The target is a MEKHLA domain-containing protein from Kiloniella spongiae, possibly a single domain of it: MISEFQEQHAKRLIESFMAVTGKDLITSHEGVREQDTPKINIPKKNIPEKNIFAKSKSVGQQLFEAPFVVVSHNGGDDPILNYGNLAALDLWEMRWEDFTRTPSRKTAEPEFRDDRAVMLKQAKEKGYFDNYTGIRISRSGKRFLIKKAIIWTVPPVIGSKDLDAQKNGQAATFSSWAYLDE

The starting design is a 63-residue minibinder with three helices: SSLKAFMRNMTIEQLKDDIDYIEELIERLENDPDSSEKDIQDWKEILEDLKIVYAEKIARQNQ

Co-folded model of the target and the binder:
């Protein structure tokens, strides 16, 4: 079972992703196709029992178990990772407790300045960045190149006792990576 | 702005480096008769926002 924070933060991630991209984060990566939404059925009383069980899983649990990576950090001056779904925890080789105490900078290699300039130009035009490539570093030191990542701003949690949560954070999501050798 | 939100997730070193890079880029574009005035203005707006965020981070670092 996921924590109350994991549930609430997943909703913040999903809502902020929708606000900037117009897409549903849960379905954004993937093999789930919208083309075959069940055609309407008409009577309300004909809700199948299987659909009832499928709806019992919260969106927070769905995001945590999703087959793609979602990570985020808070908005402090040295941002600390504050969410990683199961795919992220596996890829970074960290337990939740260690992941959410790690400064984001310690798991990443910096981009070159011309690549950052392109990112800033796209963020100015679109409000998010949807073709990010960058190098991350797992706990055991494995370097991996993430590809086609979407990066977006997560709005502050107004009134939080955590001052860094009252600042804009940042999130990323991706489904493709390649390990770098040596 | 939402652009400054992206910039606040950058380090002071990255901000300074990008300020230097974009100042050089603007100079090159202003001397290129084929460059777009719209593009130059966009880079100038990005540069201004970078300087604002850079100054904010320097001020906090000194507290």
């Amino acid at each position: 079972m996921i924590s109350e924070f994991q549930e609430q933060h997943a909703k913040r991630l999903i809502e902020s992703f929708m606000a900037v991209t117009g897409k549903d984060l849960i379905t954004s990566h993937e093999g789930v196709r919208e083309q075959d939404t069940p055609k309407i059925n008409i009577p309300k009383k004909n809700i199948p029992e299987k659909n009832i069980f499928a709806k019992s899983k919260s969106v927070g649990q769905q995001l945590f178990e999703a087959p793609f990576v979602v990570v985020s950090h808070n908005g402090g001056d040295d941002p600390i990772l504050n969410y990683g779904n199961l795919a992220a925890l596996d890829l970074w080789e960290m337990r939740w407790e260690d992941f959410t105490r790690t400064p984001s900078r310690k798991t990443a290699e910096p981009e070159f300045r011309d690549d950052r300039a392109v990112m800033l130009k796209q963020a100015k035009e679109k409000g998010y960045f949807d073709n990010y490539t960058g190098i991350r570093i797992s706990r055991s030191g494995k370097r991996f190149l993430i590809k086609k990542a979407i990066i977006w701003t997560v709005p502050p949690v107004i009134g939080s006792k955590d001052l860094d949560a009252q600042k804009n954070g940042q999130a990323a999501t991706f489904s493709s990576w390649a390990y770098l050798d040596e | 702005s939402s652009l400054k939100a992206f910039m606040r997730n950058m380090t002071i070193e990255q901000l300074k480096d990008d300020i230097d890079y974009i100042e050089e880029l603007i100079e090159r574009l202003e001397n290129d008769p084929d460059s777009s005035e719209k593009d130059i203005q966009d880079w100038k707006e990005i540069l201004e926002d970078l300087k604002i965020v850079y100054a904010e981070k320097i001020a906090r670092q000194n507290q």

The site centers on a target helix carrying R113, R116, A117, M119, L120, K121, A123 and K124. Nearby are strand residues H73, I151, T153 and Q170, and loop residues including D77, F129 and N168. Residues numbered above 63 are always the target's here, and the rest are the binder's. All structures and binding changes come from computation, and none has been tested at the bench.

What does A5M+Y21L+E24D do to the starting design? A5 rests against N168, Y21 in the second helix lies across R113, D114 and A117, and E24 grazes R113. The combination is predicted to be damaging. M5 stays on N168, L21 trades D114 for R116, and D24 forms a salt bridge with R113 while D17 loses its own. Losing the aromatic ring may matter, but the mutations cannot be judged separately.

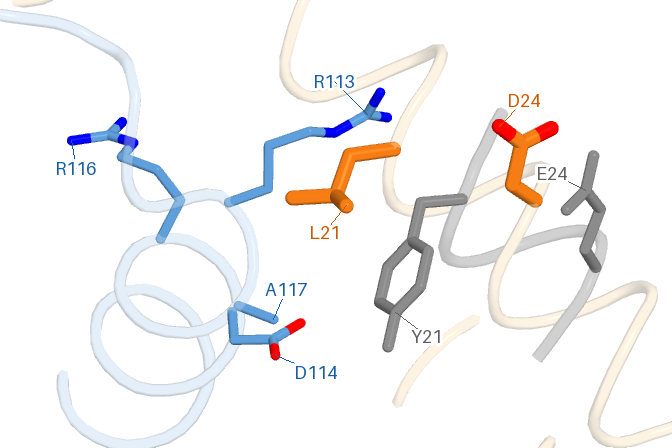
Y21L and E24D beside R113, D114, R116 and A117, with old side chains gray, new ones orange and target residues blue. Throughout, dashed lines are the polar contacts of just the one model drawn; the text counts only contacts that most of the models share.

How does A5R+Y21R+K57L fare? It replaces the same neighbors of N168 and R113, along with a third-helix lysine that just reaches D77. This round is predicted to be severely damaging, and the binder has no reliable placement. An arginine at position 21 would face R113 and R116, so repulsion is a plausible contributor.

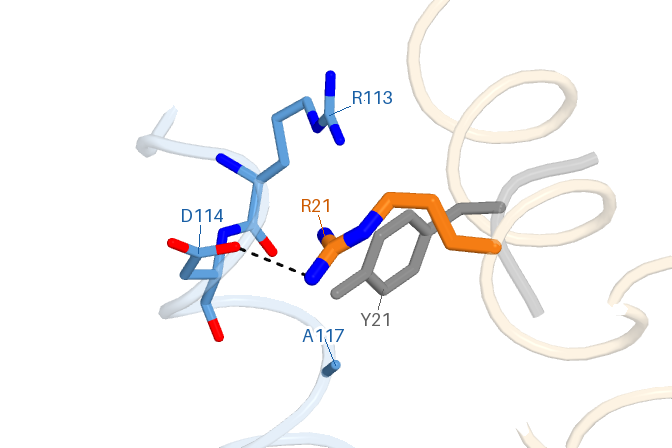
Y21R with R113, D114 and A117.

What happens with L3M+F6L+E24Q? In the first helix, L3 touches L120, A123 and K124, and F6 nestles among A123, Y128, I151 and W152. E24 sits at the edge of R113. The set is predicted to be damaging. M3 keeps the leucine's partners, but L6 only brushes the target, Q24 makes no lasting contact, and D17 loses its bridge to R116. Looser packing and weaker charge pairing could both contribute.

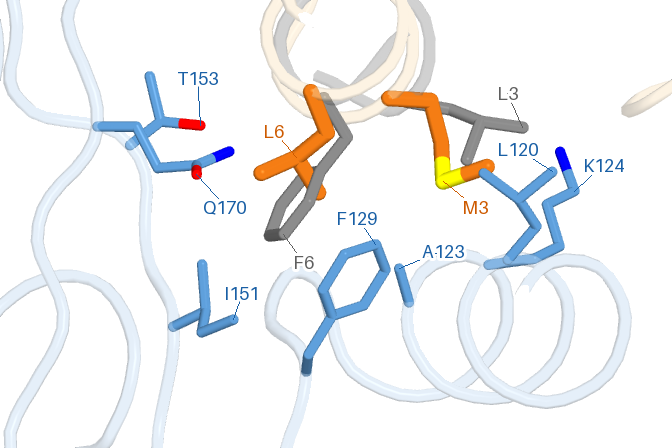
F6L and L3M among L120, A123, K124, F129 and I151.

What comes of W43F, where the third helix lays a tryptophan over A117 and K121? The smaller ring is predicted to be tolerated, with no clear change, so the starting sequence remains the working design. F43 keeps K121 and lets go of A117, while D42 gains a salt bridge to K121. The full bulk of tryptophan seems unnecessary.

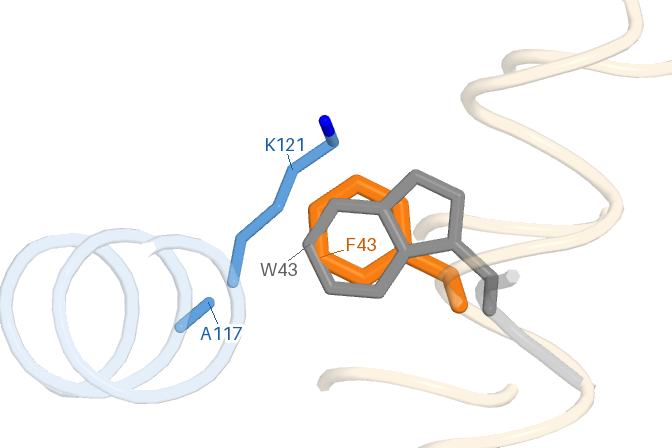
W43F next to A117 and K121.

Does S2P make a difference? The serine, near the start of the first helix, has only a glancing contact with T153. Proline is predicted to be tolerated but brings no gain, and is set aside. It settles against G127 as L3 slips off A123, perhaps an even trade.

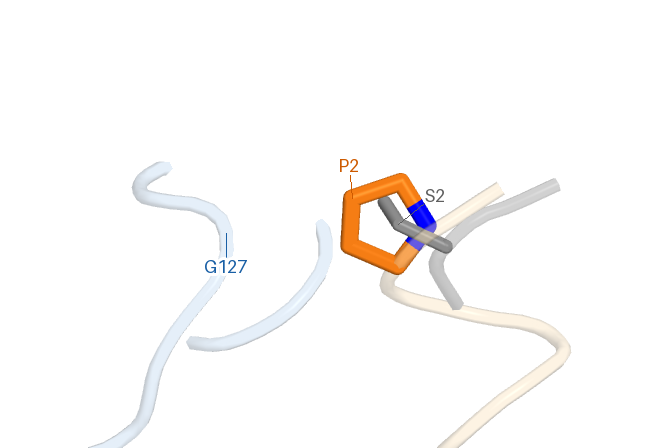
S2P beside G127.

What about L3K+F6D+D42E? L3 and F6 flank A123 with nonpolar side chains, while D42 leans on K121 and K124, close to the like-charged E125. The prediction is heavily damaging, with no dependable bound structure. Putting two charges on a largely nonpolar patch is a likely cause, though the longer acid near E125 may add to it.

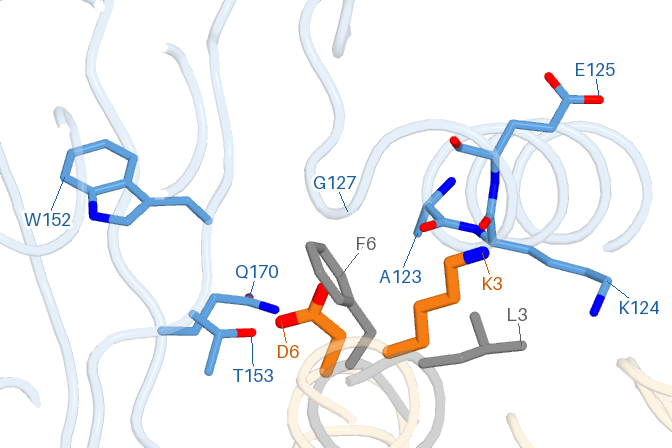
F6D and L3K near A123, K124, G127, W152 and T153.

What follows from S2P+M10F+Q61A? S2 skims T153, M10 in the loop after the first helix lightly touches R116 and L120, and Q61 has no stable partner. Together they are predicted to be advantageous, and all three enter the working design. F10 sits against L120 and Y21 gains a hydrogen bond to D114, although D17 loses its bridge to R116. Since S2P alone was neutral and A61 stays clear of the target, the new ring is the likeliest contributor, but it is never tried alone.

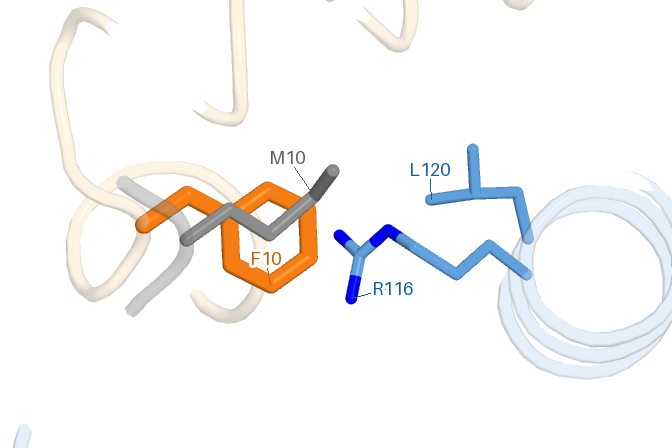
M10F with R116 and L120.

How is L50I received? This third-helix leucine now makes only faint contact with L120. Its isomer is predicted to be damaging. I50 touches L120 just as faintly, but I46 comes away from L120 and D42 from K121 and K124, even as L3 and D18 reach L120. Branching close to the backbone may change how the third helix sits.

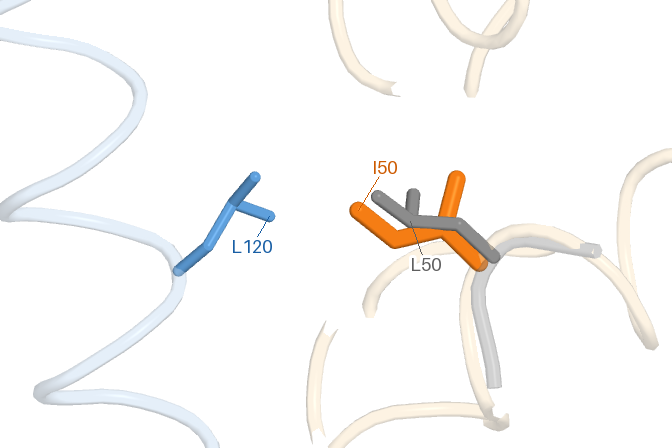
L50I near L120.

What is the effect of N9V? At the end of the first helix, N9 touches H73 and hydrogen-bonds to the backbone of N168. Valine is predicted to be tolerated, leaving the working design as it is. V9 contacts H73, N168, G169 and Q170, and F10 reaches M119. The extra packing may simply offset the lost hydrogen bond.

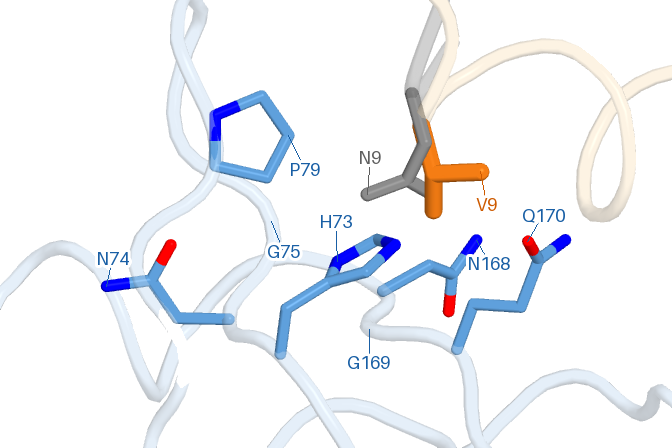
N9V among H73, N168, G169 and Q170.

Where does D18H lead? D18, in the second helix, forms a salt bridge with R116. This single mutation is predicted to be severely damaging, and the binder can no longer be placed with confidence. Histidine is bulkier and lacks the negative charge, which suggests that pairing a small acid with R116 is an anchor of the interface.

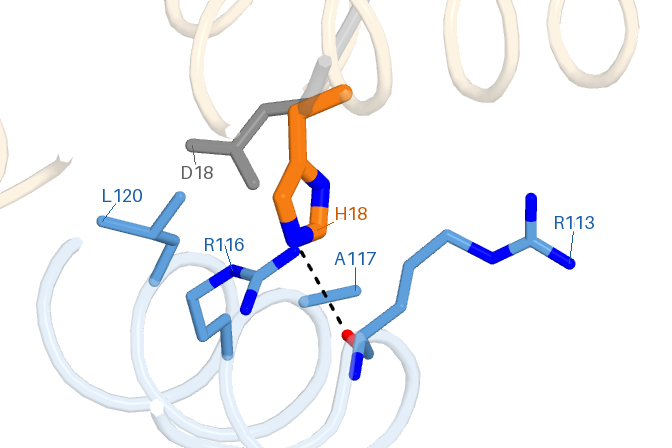
D18H with R113, R116, A117 and L120.

What does L3D+F6V+R60H bring? L3 lies against A123 and K124, F6 fills a hollow that includes A123, F129, I151 and Q170, and R60 pairs with D77. The trio is predicted to be tolerated, about level with the working design, and is not kept. D3 retains both neighbors, V6 holds A123, G127 and F129, and H60 loses D77. Meanwhile F10 reaches F129, and D18 and I22 reach L120, which may compensate. Position 6 can evidently do without a ring in this company.

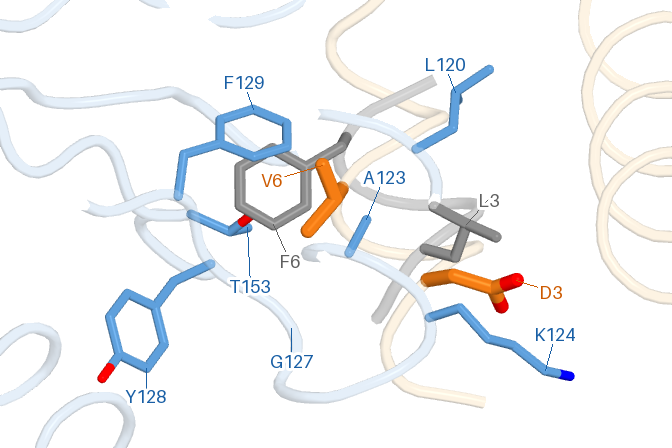
F6V and L3D beside A123, K124, G127 and F129.

How does M7Q+N9D+Y21F turn out? M7 brushes L120, N9 contacts H73 and N168, and Y21 covers R113, D114 and A117, with a hydrogen bond to D114. With little net change, these mutations are predicted to be tolerated and are not carried forward. Q7 meets L120, D9 hydrogen-bonds to H73, and F21 keeps only R113. The tyrosine hydroxyl appears dispensable here, though a new backbone hydrogen bond from P2 to T153 could mask a cost.

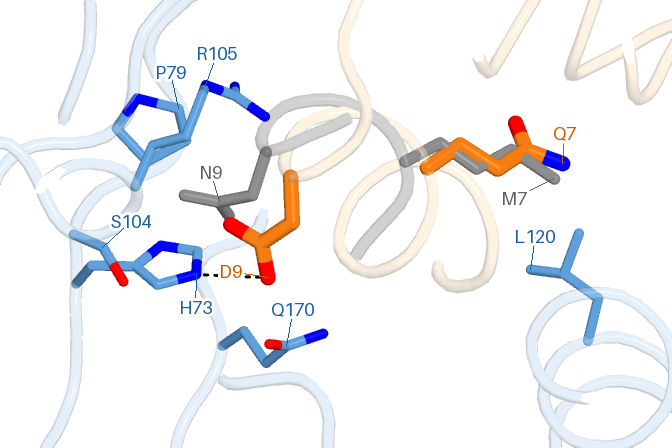
N9D and M7Q with H73, L120 and Q170.

What results from P2I+F6L+D42E? P2 just reaches G127, F6 occupies its hollow, and D42 rests on K121 and K124. The round is predicted to be strongly damaging. I2 touches G127 and T153, while L6 keeps F129 and Q170 but leaves A123 and I151. E42 bridges to K121 yet lies near E125, and D17 loses R113. Since valine was accepted at position 6, smaller size alone is an incomplete explanation, and repulsion at position 42 may share the blame.

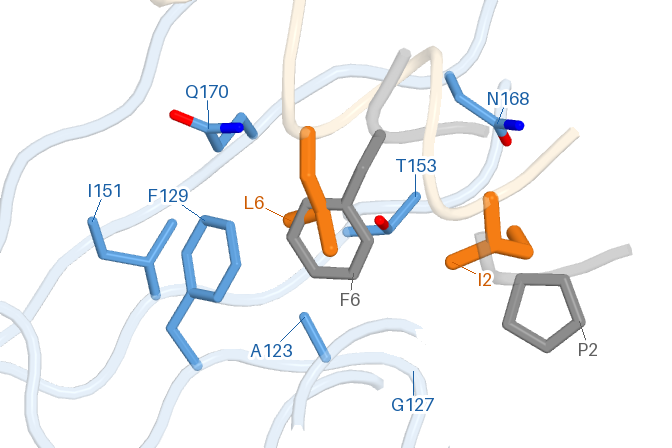
F6L and P2I among A123, G127, F129, I151, T153 and Q170.

And F6E+E24D+L50K? F6 is tucked beside F129 and I151, E24 now forms a salt bridge with R113, and L50 borders L120. The outcome is predicted to be badly damaging, with no trustworthy binding arrangement. Charges at two nonpolar positions would be costly to shield from water, which is a reasonable explanation, though the shorter acid at position 24 cannot be excluded.

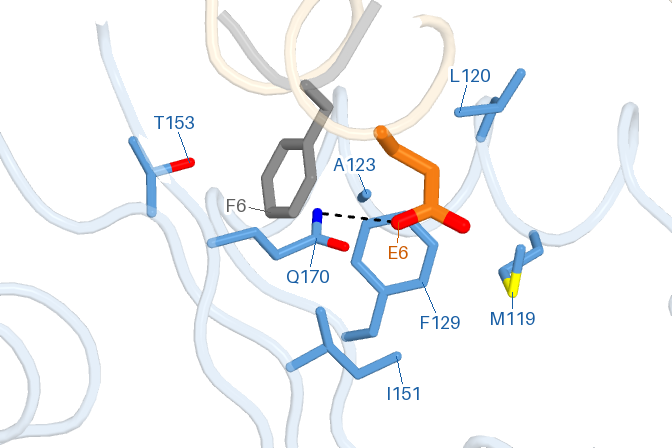
F6E near M119, L120, A123, F129 and I151.

What does N9G do, removing the side chain that touches H73 at the position bonded to the backbone of N168? Glycine is predicted to be advantageous and joins the working design. Its backbone hydrogen-bonds to H73, the backbone of F6 bonds to Q170, and F10 reaches M119, although E45 loses K124 and K57 loses D77. Valine and aspartate brought no gain here, so less bulk probably lets the first helix settle closer.

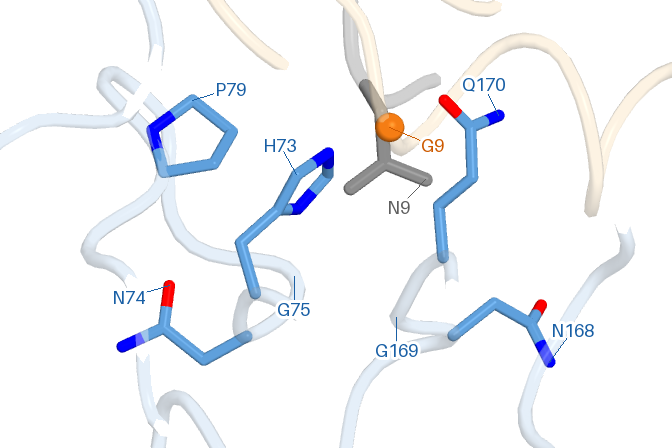
N9G beside H73, N168, G169 and Q170.

How does R8Q+G9A+E13P compare? R8 grazes G75 and N168, G9 bonds to H73 through its backbone, and E13, early in the second helix, has no regular target contact. The combination is predicted to be advantageous and is adopted. Q8 hydrogen-bonds to N168, A9 fits against Q170, and K57 regains D77. Alanine is still small and suits a helix better than glycine, while P13, away from the target, might steady the start of its helix. Their separate contributions are unknown.

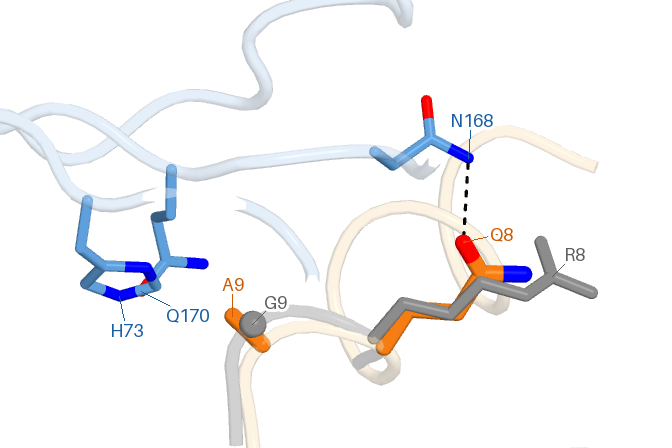
G9A and R8Q with H73, N168 and Q170.

The best design overall carries S2P+R8Q+N9A+M10F+E13P+Q61A and is predicted to bind far better than the start, with a confidently modelled interface: SPLKAFMQAFTIPQLKDDIDYIEELIERLENDPDSSEKDIQDWKEILEDLKIVYAEKIARANQ

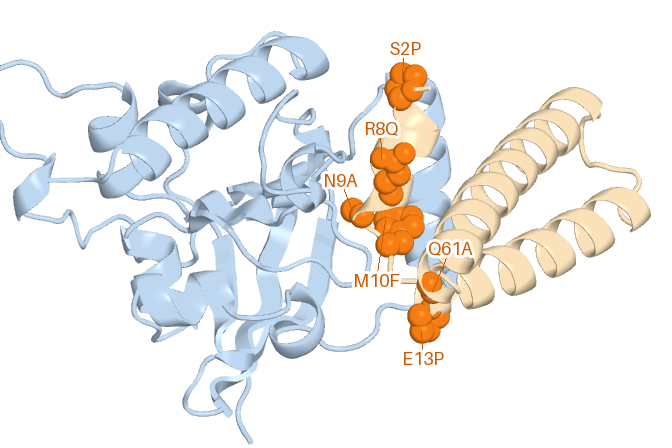
The whole final complex, with the target pale blue, the binder pale orange and side chains that differ from the start as orange spheres.

What does this target want from a binder? The predictions favor a nonpolar center over M119, L120 and A123, supplied by F6, M7, F10, I46 and L50. Around it, acids meet the target's basic residues: D17 and E24 at R113, D18 at R116, D39 at K121 and E45 at K124. D18 has the clearest individual support. Aromatic rings suit positions 21 and 43, where phenylalanine also serves. Near H73, N168 and Q170, the predictions favor glycine or alanine at position 9, and glutamine at position 8 accompanies a gain. K57 and R60 pair with D77, though that contact seems less critical.

The predictions argue against histidine in place of D18 and isoleucine in place of L50. On weaker evidence from combined mutations, they also disfavor an acid or leucine at position 6, arginine or leucine at 21, a shortened or neutral side chain at 24, glutamate at 42 and lysine at 50.